A binder to this site on the isochorismatase family protein yecD, from Enterobacterales, faced a mixed chemical problem. A polar loop and the charged helix following it offered groups that would need new hydrogen-bond partners once water was displaced, while nearby patches of leucine, isoleucine and proline offered nonpolar surface. A ranked series of nanobody variants met that surface with different side chains. All structures and binding effects described here were computed, and none was measured.

The target sequence was: MSAALIIIDLIEDLIGPKGRANHCREQAAASHLIANVNAAAAYARVRKIPVIWVRVGFADDYHDIPPHSPLFNQLKQIGALRLSSPGCQWVPELRREPEDLRFEKTAVSAFSGNNLLAWLQQHRCHHLLLGGVSTPLAIESTARQAHDAGFQVTVLQDLCAAPTQELHQQSLDTLQNLAEITRSPSWMKR

The starting nanobody was: QVQLVESGGGMVQPGGSLRLSCAASGFVFHNYAMSWVRRAPGKGPEWVSTISGSGTETDYADSVKGRFTISRDNAKNTLYLQMNSLKPEDTALYYCAKEHQFFNTPDEYWGQGTQVTVSS

Structure prediction before any mutation:
């Protein structure tokens, strides 16, 4: 196994209609992000490429947030992203399968507070395909960390969303120095 | 520096209409959702309405649905609230707020507010 598909933060608080931090939802809906993710995940499974779902979530008392983060301290103040809450549930339109992997993270990067990085290295995954929300935070942070850890990184731009197209494109423009930026249909033709 | 300046408040009889404006500067206006929040005398802040950065998605508190319309003009950096069929319980100080880039919550950049008074 040389590749893995990693999809980040497609949960109710972040893209659901009643989410507490869902400003990516408008772009995700307009670009058909969930349908694109479902198609890419199905392709990955046929090709024996691991499908990995990552979500951010915290203990009820937030003891596990990054203690100096303006972002996560504000999330704590609004009471969002408790793992026990409906807000951390995967959105129901996602087609997840029992053989898929799941990880929880406690910061911006998909590798934070879990064993995902160790799992990828142990299973000799060298090429990471990234999607999810948000392009300027979780995707960018994960792409930068994966690059620095020695992985080949591909960002599937039609599997990513930001609060605006401008913010989305600004992140992609920067990330092209570290990763291949492409679309999932092009990846699925390979 | 972020600045938000509300205007358009006043006194009006029940059933009347007002249009509030909020002039915004100091940030990239179209990148942010914007809200109206009101504070009635002796009460805490009450969310009224939110509009997405693009202006294509809106949401309203149940107490104002069908009577209030939020809109924005991104070319003029201006947020609006059209208030129709006004009721005495709409009497409040109305603030516009820039939302956090990601969270459905106002940032700390409040204007001075504009007073709306609905009385017979």
């Amino acid at each position: 196994m040389s590749a893995a598909l990693i999809i980040i933060d497609l949960i109710e608080d972040l893209i659901g209609p009643k989410g507490r931090a869902n400003h990516c939802r408008e772009q995700a809906a307009a670009s058909h992000l969930i349908a694109n993710v479902n198609a890419a995940a199905a392709y990955a499974r046929v090709r024996k490429i691991p499908v990995i779902w990552v979500r951010v979530g915290f203990a009820d008392d937030y003891h596990d947030i990054p203690p100096h983060s303006p972002l996560f301290n504000q999330l704590k103040q609004i009471g969002a992203l408790r793992l026990s809450s409906p807000g951390c549930q995967w959105v129901p339109e996602l087609r997840r399968e029992p053989e898929d992997l799941r990880f929880e993270k406690t910061a911006v990067s998909a590798f934070s507070g879990n064993n995902l990085l160790a799992w990828l290295q142990q299973h000799r995954c060298h090429h990471l395909l990234l999607g999810g929300v948000s392009t300027p935070l979780a995707i960018e942070s994960t792409a930068r960390q994966a690059h620095d850890a020695g992985f080949q990184v591909t960002v599937l731009q039609d599997l990513c969303a930001a609060p605006t197209q401008e913010l989305h494109q600004q992140s992609l423009d920067t990330l092209q120095n570290l990763a291949e930026i492409t679309r999932s249909p092009s990846w699925m033709k390979r | 520096q972020v600045q938000l300046v509300e205007s358009g408040g006043g006194m009006v009889q029940p059933g009347g209409s007002l249009r509030l404006s909020c002039a915004a500067s100091g940030f990239v206006f179209h990148n942010y959702a914007m809200s109206w929040v009101r504070r009635a005398p002796g009460k805490g802040p009450e969310w009224v309405s939110t509009i997405s950065g693009s202006g294509t998605e809106t949401d309203y508190a149940d107490s104002v649905k069908g009577r209030f319309t939020i809109s924005r003009d991104n070319a003029k950096n201006t947020l609006y609230l059209q208030m129709n069929s006004l009721k005495p319980e709409d009497t409040a100080l109305y603030y516009c707020a820039k939302e956090h880039q990601f969270f459905n919550t106002p940032d700390e950049y409040w204007g001075q507010g504009t007073q709306v008074t609905v009385s017979s």

Residues are numbered sequentially along each chain, without an antibody numbering scheme. In the starting model, the binder's CDR1 lay against target residues Thr164 and Glu166, and its CDR2 met target residues Arg25 and Glu26. CDR3 spanned the target's polar loop, from Gly19 to His23, and the nonpolar patches. Each design was made from, and compared with, the best sequence up to that point, called the parent sequence.

Against the parent sequence, N31V in CDR1 was predicted to leave the nanobody a poorer binder. The amide of Asn31 had formed a hydrogen bond with the target's Thr164. A valine side chain cannot make that bond, which may explain the loss, although the variant could not be placed reliably on the target. Asparagine stayed.

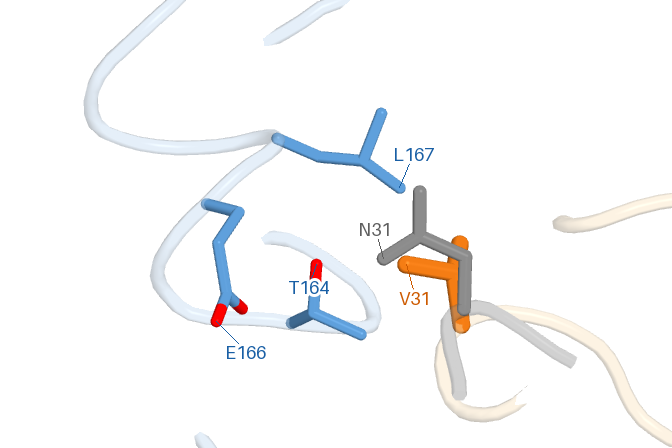
The N31V swap beside target residues Thr164, Glu166 and Leu167, with the old side chain gray, the new one orange and the target's residues blue. Each close-up shows one of several predicted models, with close polar atoms joined by dashes; the text goes by what most predictions agree on, which may be fewer bonds.

Predicted binding strength for the S52T design was lower than for the parent sequence. Ser52, in CDR2, had been hydrogen-bonded to the target's Glu26. Threonine retains a hydroxyl, so its extra methyl group may have crowded the loop or turned that hydroxyl away. The new geometry was too uncertain to tell, and the swap was dropped.

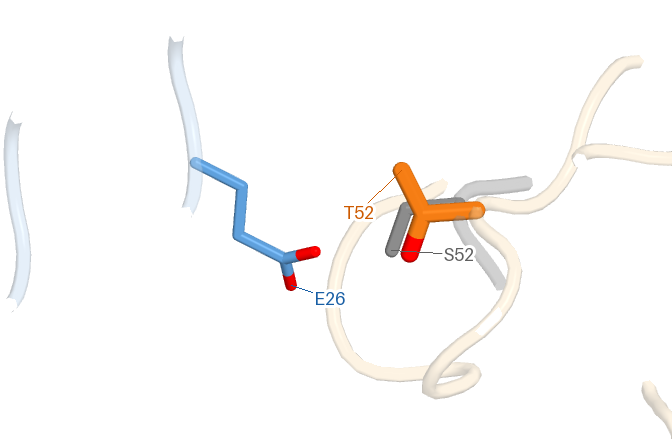
The S52T swap beside the target's Glu26.

Swapping in F102K was expected to make the nanobody a weaker binder. The ring of Phe102, in CDR3, had rested on the target's Pro136, Leu137 and Pro163. No dependable arrangement emerged for lysine, but a flexible, charged side chain would plausibly suit this nonpolar patch poorly. Phenylalanine was kept.

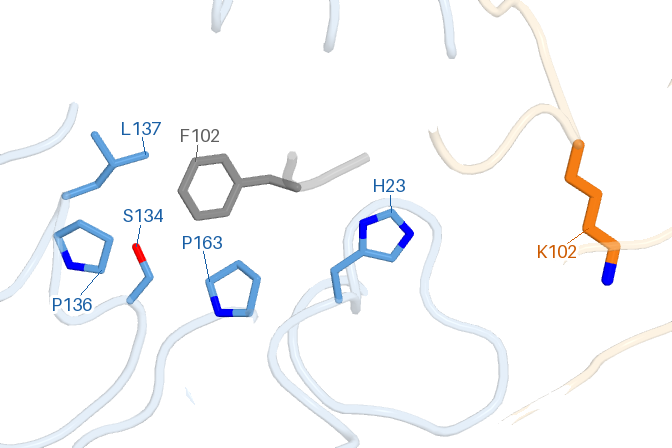
F102K laid onto the parent's pose, with target residues His23, Ser134, Pro136, Leu137 and Pro163.

The neighbouring swap Q101L was predicted to give a poorer binder than the parent sequence and was set aside. Gln101 had leaned against the target's Leu167, which would ordinarily be a reasonable partner for another leucine. The variant's placement was uncertain, and the original contact did not explain the result.

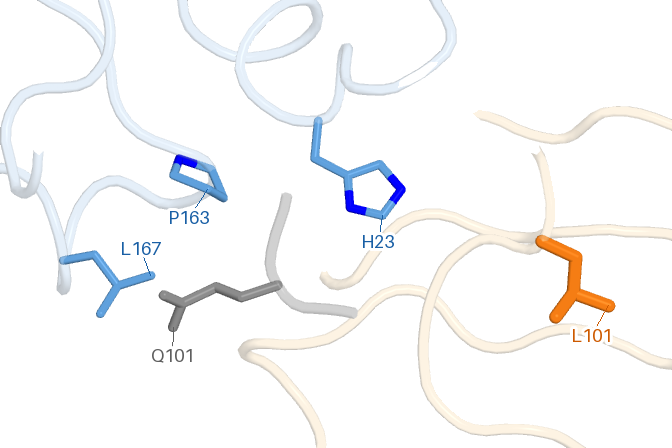
Q101L laid onto the parent's pose, with target residues His23, Pro163 and Leu167.

For the S52N design, computed binding strength fell below that of the parent sequence. Asparagine can donate a hydrogen bond, as Ser52 did to the target's Glu26, but from a larger group held farther from the backbone. The model did not settle its position. Together with the threonine result, this suggested that size mattered as well as polarity, and serine remained.

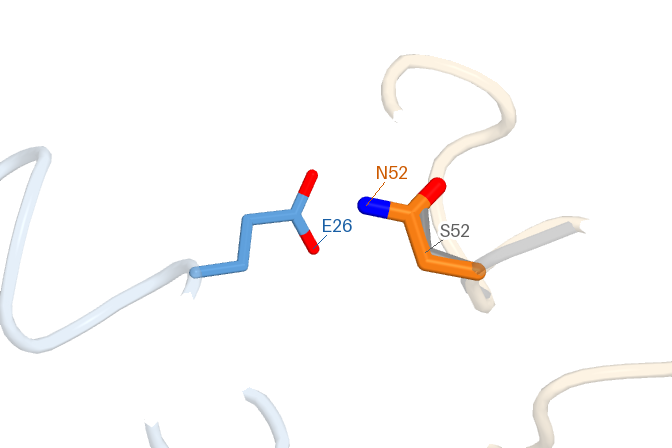
S52N laid onto the parent's pose, beside the target's Glu26.

Introducing T56E in CDR2 was expected to weaken binding. Thr56 had also been hydrogen-bonded to the target's Glu26, and the swap replaced a hydroxyl donor with a carboxylate. Loss of the bond and repulsion between like charges were both plausible, though no trustworthy model of the complex showed either. Threonine was retained.

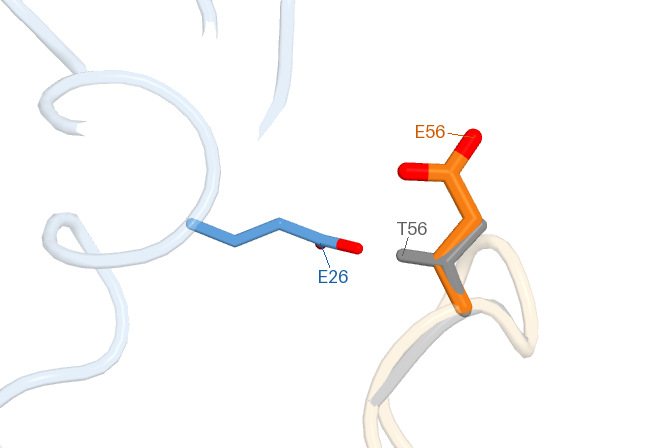
T56E laid onto the parent's pose, beside the target's Glu26.

Together, T56D and H100V were predicted to leave a poorer binder than the parent sequence. Aspartate again put an acid where Thr56 had bonded to the target's Glu26, while His100, in CDR3, had only grazed the target's His23, Leu71 and Gln74. Repulsion would fit both acidic swaps at position 56, but the complex was poorly defined and the two effects could not be separated. Neither swap was kept.

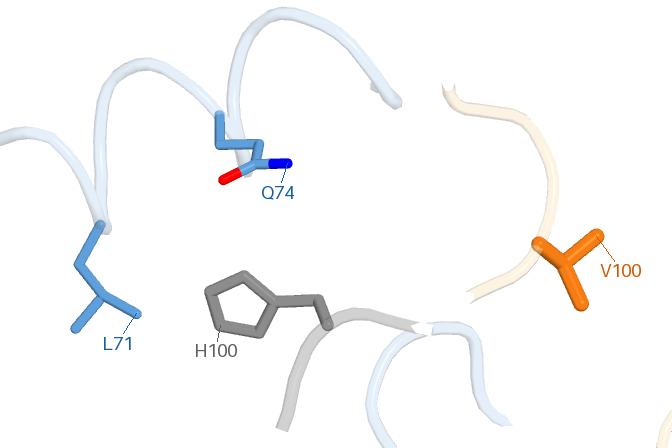
H100V laid onto the parent's pose, with target residues Leu71 and Gln74.

For the design combining Q101I and T105V, both in CDR3, predicted binding strength was higher than for the parent sequence. Ile101 preserved glutamine's contact with the target's Leu167, extended it to Pro163, and made a backbone hydrogen bond to the target's His23. Val105 lay against the target's Ile78 as threonine had, with a methyl group replacing the hydroxyl. Elsewhere, the binder's Ser54 gained a backbone hydrogen bond to the target's Glu26, and the binder's Glu57 no longer pressed against that like charge. The binder's Asn31 lost its hydrogen bond to the target's Thr164.

Better matching of nonpolar surfaces was a reasonable inference, but neither swap could be credited alone, and leucine had already shown that hydrophobicity at position 101 was not enough. Both swaps entered the parent sequence.

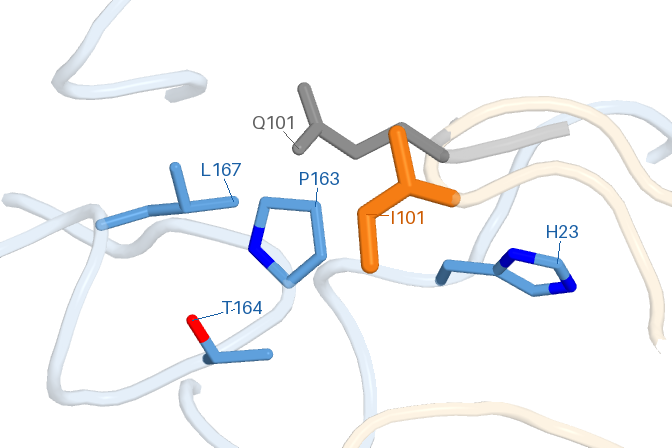
The Q101I swap among target residues His23, Pro163, Thr164 and Leu167.

Swapping in G53E, in CDR2, was expected to leave an about equally good binder. Gly53 had scarcely reached the target's Glu26. The new glutamate formed a hydrogen bond with the target's His23 but brought its charge near Glu26, as the binder's Glu57 now did again. A backbone hydrogen bond to His23 also passed from the binder's Ile101 to its Phe103. Gains and costs may have cancelled, and the parent sequence kept glycine.

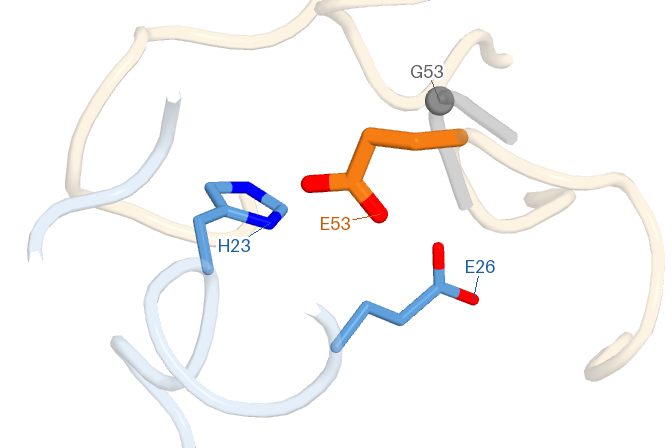
The G53E swap with target residues His23 and Glu26.

Against the parent sequence, F102M was predicted to give a far poorer binder. Phe102 had been lying on the target's Leu137 and Pro163, and the methionine design found no convincing placement. Since methionine is nonpolar, charge could not account for both this loss and the one with lysine. The broad, rigid ring probably mattered in itself, and it stayed.

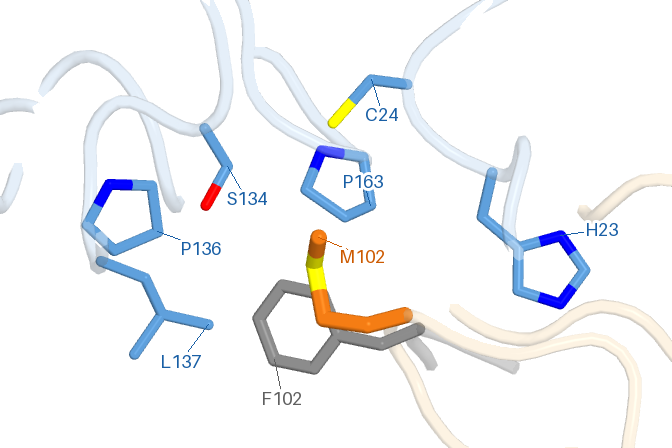
The F102M swap among target residues His23, Cys24, Ser134, Pro136, Leu137 and Pro163.

Computed binding strength for the S54G design was far higher than for the parent sequence. Ser54 had bonded to the target's Glu26 through both its side chain and its backbone. Gly54 gave up the hydroxyl but held the backbone bond, while the backbones of the binder's Gly55 and Thr56 gained bonds to the same glutamate and its Ser52 settled against it. Glycine can adopt conformations that are strained for other residues, and it probably let the CDR2 turn direct its amide groups toward the carboxylate. The swap was carried forward.

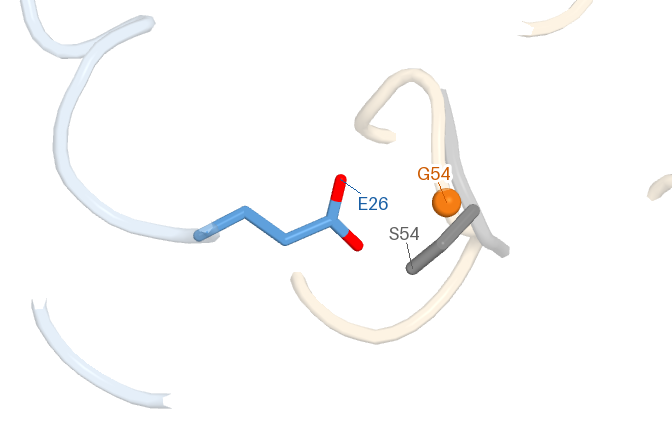
The S54G swap beside the target's Glu26.

Swapping in G54D at the same position was expected to make a much weaker binder. Gly54 had met the target's Glu26 through its backbone, and where aspartate would sit remained unresolved. It probably restricted the turn, as serine may have done, and also set a negative charge beside the carboxylate. Glycine was retained.

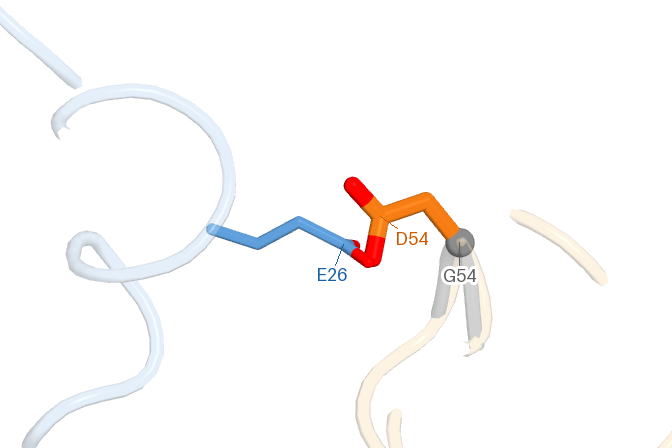
G54D laid onto the parent's pose, beside the target's Glu26.

The CDR3 swap N104M was predicted to leave the nanobody far poorer at binding than the parent sequence. Asn104 had been knitted into the target's polar loop, bonding to the backbones of Gly19 and Asn22 and to the side chains of Asn22 and His23. It also lay against the target's Arg20, with a hydrogen bond between their main chains. Methionine lacks the amide's paired donor and acceptor and presumably could not sustain this network. Its complex was not reliably modelled, and the swap was discarded.

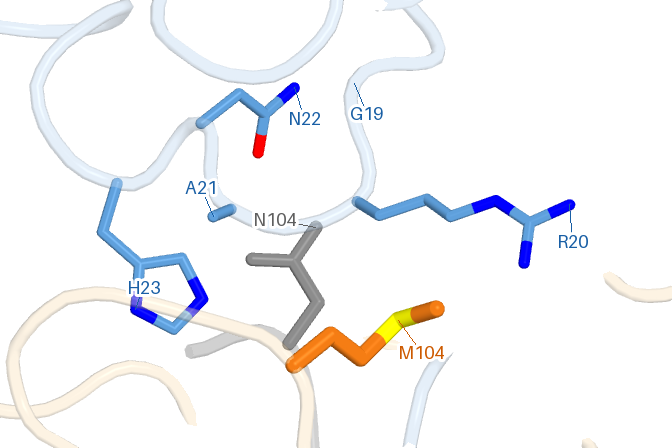
The N104M swap with target residues Gly19, Arg20, Ala21, Asn22 and His23.

For the F103I design, modelled binding strength rose above that of the parent sequence. Phe103 had covered Leu71, Gln74, Leu75 and Ile78 on a helical stretch of the target. Ile103 gave up Ile78, kept the others and reached the target's Ala21. Its backbone took over from the binder's Ile101 in bonding to the target's His23, and the binder's Asn104 came to rest against that histidine. The smaller, branched side chain may have let CDR3 sit closer to the polar loop. It joined the parent sequence.

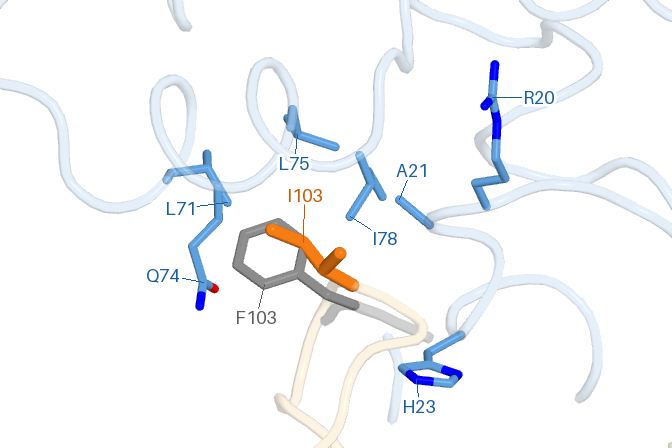
The F103I swap among target residues Arg20, Ala21, His23, Leu71, Gln74, Leu75 and Ile78.

Swapping in S52T together with I101Y was expected to weaken binding greatly. Ser52 had been both bonded to and nestled against the target's Glu26, while Ile101 had touched the target's Pro163 and Leu167. Threonine had already been unfavorable alone in an earlier parent, and tyrosine may have been too bulky for its patch. The variant's structure was uncertain and the loss could not be apportioned. Both swaps were dropped.

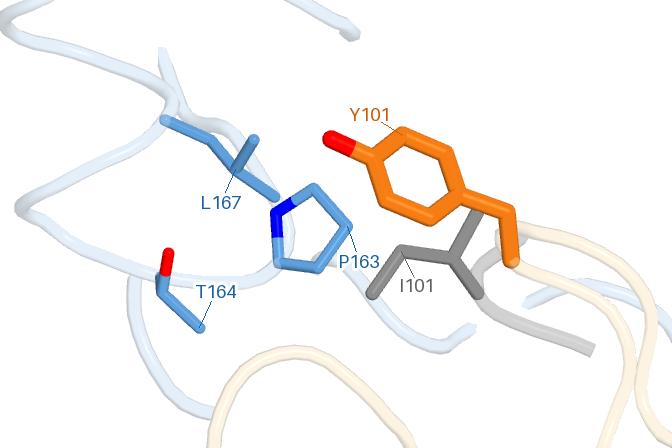
The I101Y swap with target residues Pro163, Thr164 and Leu167.

Relative to the parent sequence, N104Q was predicted to give a far poorer binder. Glutamine carries the same amide that Asn104 had presented to the target's Gly19, Asn22 and His23, one methylene farther out, yet no secure binding geometry emerged. Alongside the methionine result, this suggested that the loop required an amide at a particular reach. Asparagine stayed.

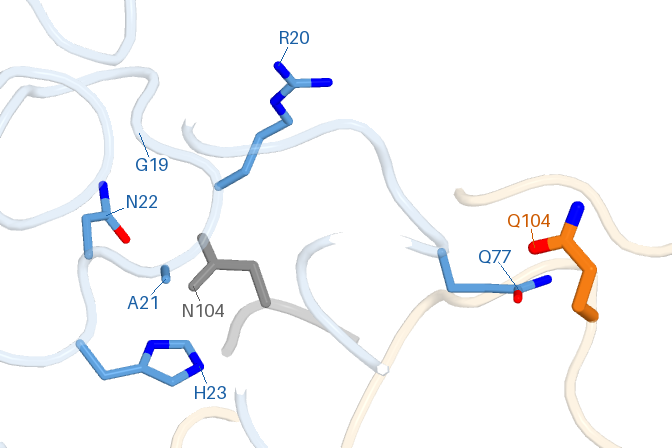
N104Q laid onto the parent's pose, with target residues Gly19, Arg20, Ala21, Asn22, His23 and Gln77.

With N31D and I101L combined, predicted binding strength was far lower than for the parent sequence. Asn31 had rested on the target's Thr164, and Ile101 on the target's Pro163 and Leu167. Neither replacement could be located with confidence. Aspartate may have been repelled by the target's nearby Glu166, and leucine, unfavorable here before, branches farther from the backbone than isoleucine. Either or both could have been responsible, and neither was adopted.

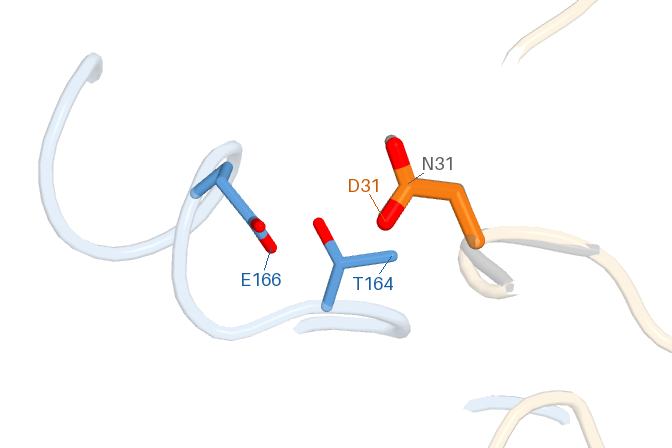
N31D laid onto the parent's pose, with target residues Thr164 and Glu166.

The best design of the series carried S54G, Q101I, F103I and T105V, and was predicted to bind far better than the starting nanobody.

Its sequence was: QVQLVESGGGMVQPGGSLRLSCAASGFVFHNYAMSWVRRAPGKGPEWVSTISGGGTETDYADSVKGRFTISRDNAKNTLYLQMNSLKPEDTALYYCAKEHIFINVPDEYWGQGTQVTVSS

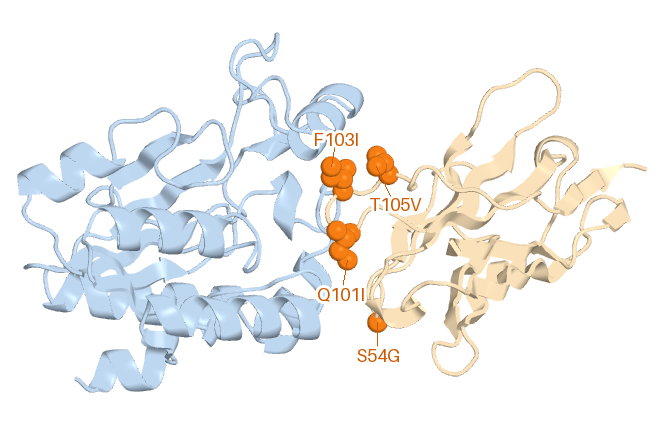
The whole final complex, with the target pale blue, the binder pale orange and the side chains that differ from the start as orange spheres.

On the polar part of this target, the predictions favored short side chains and well-placed backbone. The target's Glu26 was best held by a compact CDR2 turn, with hydroxyls from Ser52 and Thr56 and backbone bonds from Gly54, Gly55 and Thr56. The target's loop from Gly19 to His23 favored asparagine at binder position 104. In supporting contacts that were never varied, the binder's Ala33 and Glu99 met the target's His23, and the binder's Glu57 and Asp59 formed salt bridges with the target's Arg25 and Lys18, respectively.

On the nonpolar patches, the predictions favored particular shapes: an aromatic ring at binder position 102 against the target's Pro136, Leu137 and Pro163, isoleucine at 103 against the target's Ala21, Leu71 and Leu75, and isoleucine at 101 with valine at 105, a gain seen only for the pair. They argued against larger side chains at 52, acids at 54 or 56, valine at 31, leucine at 101, flexible chains at 102 and longer ones at 104, even where the swap looked chemically conservative.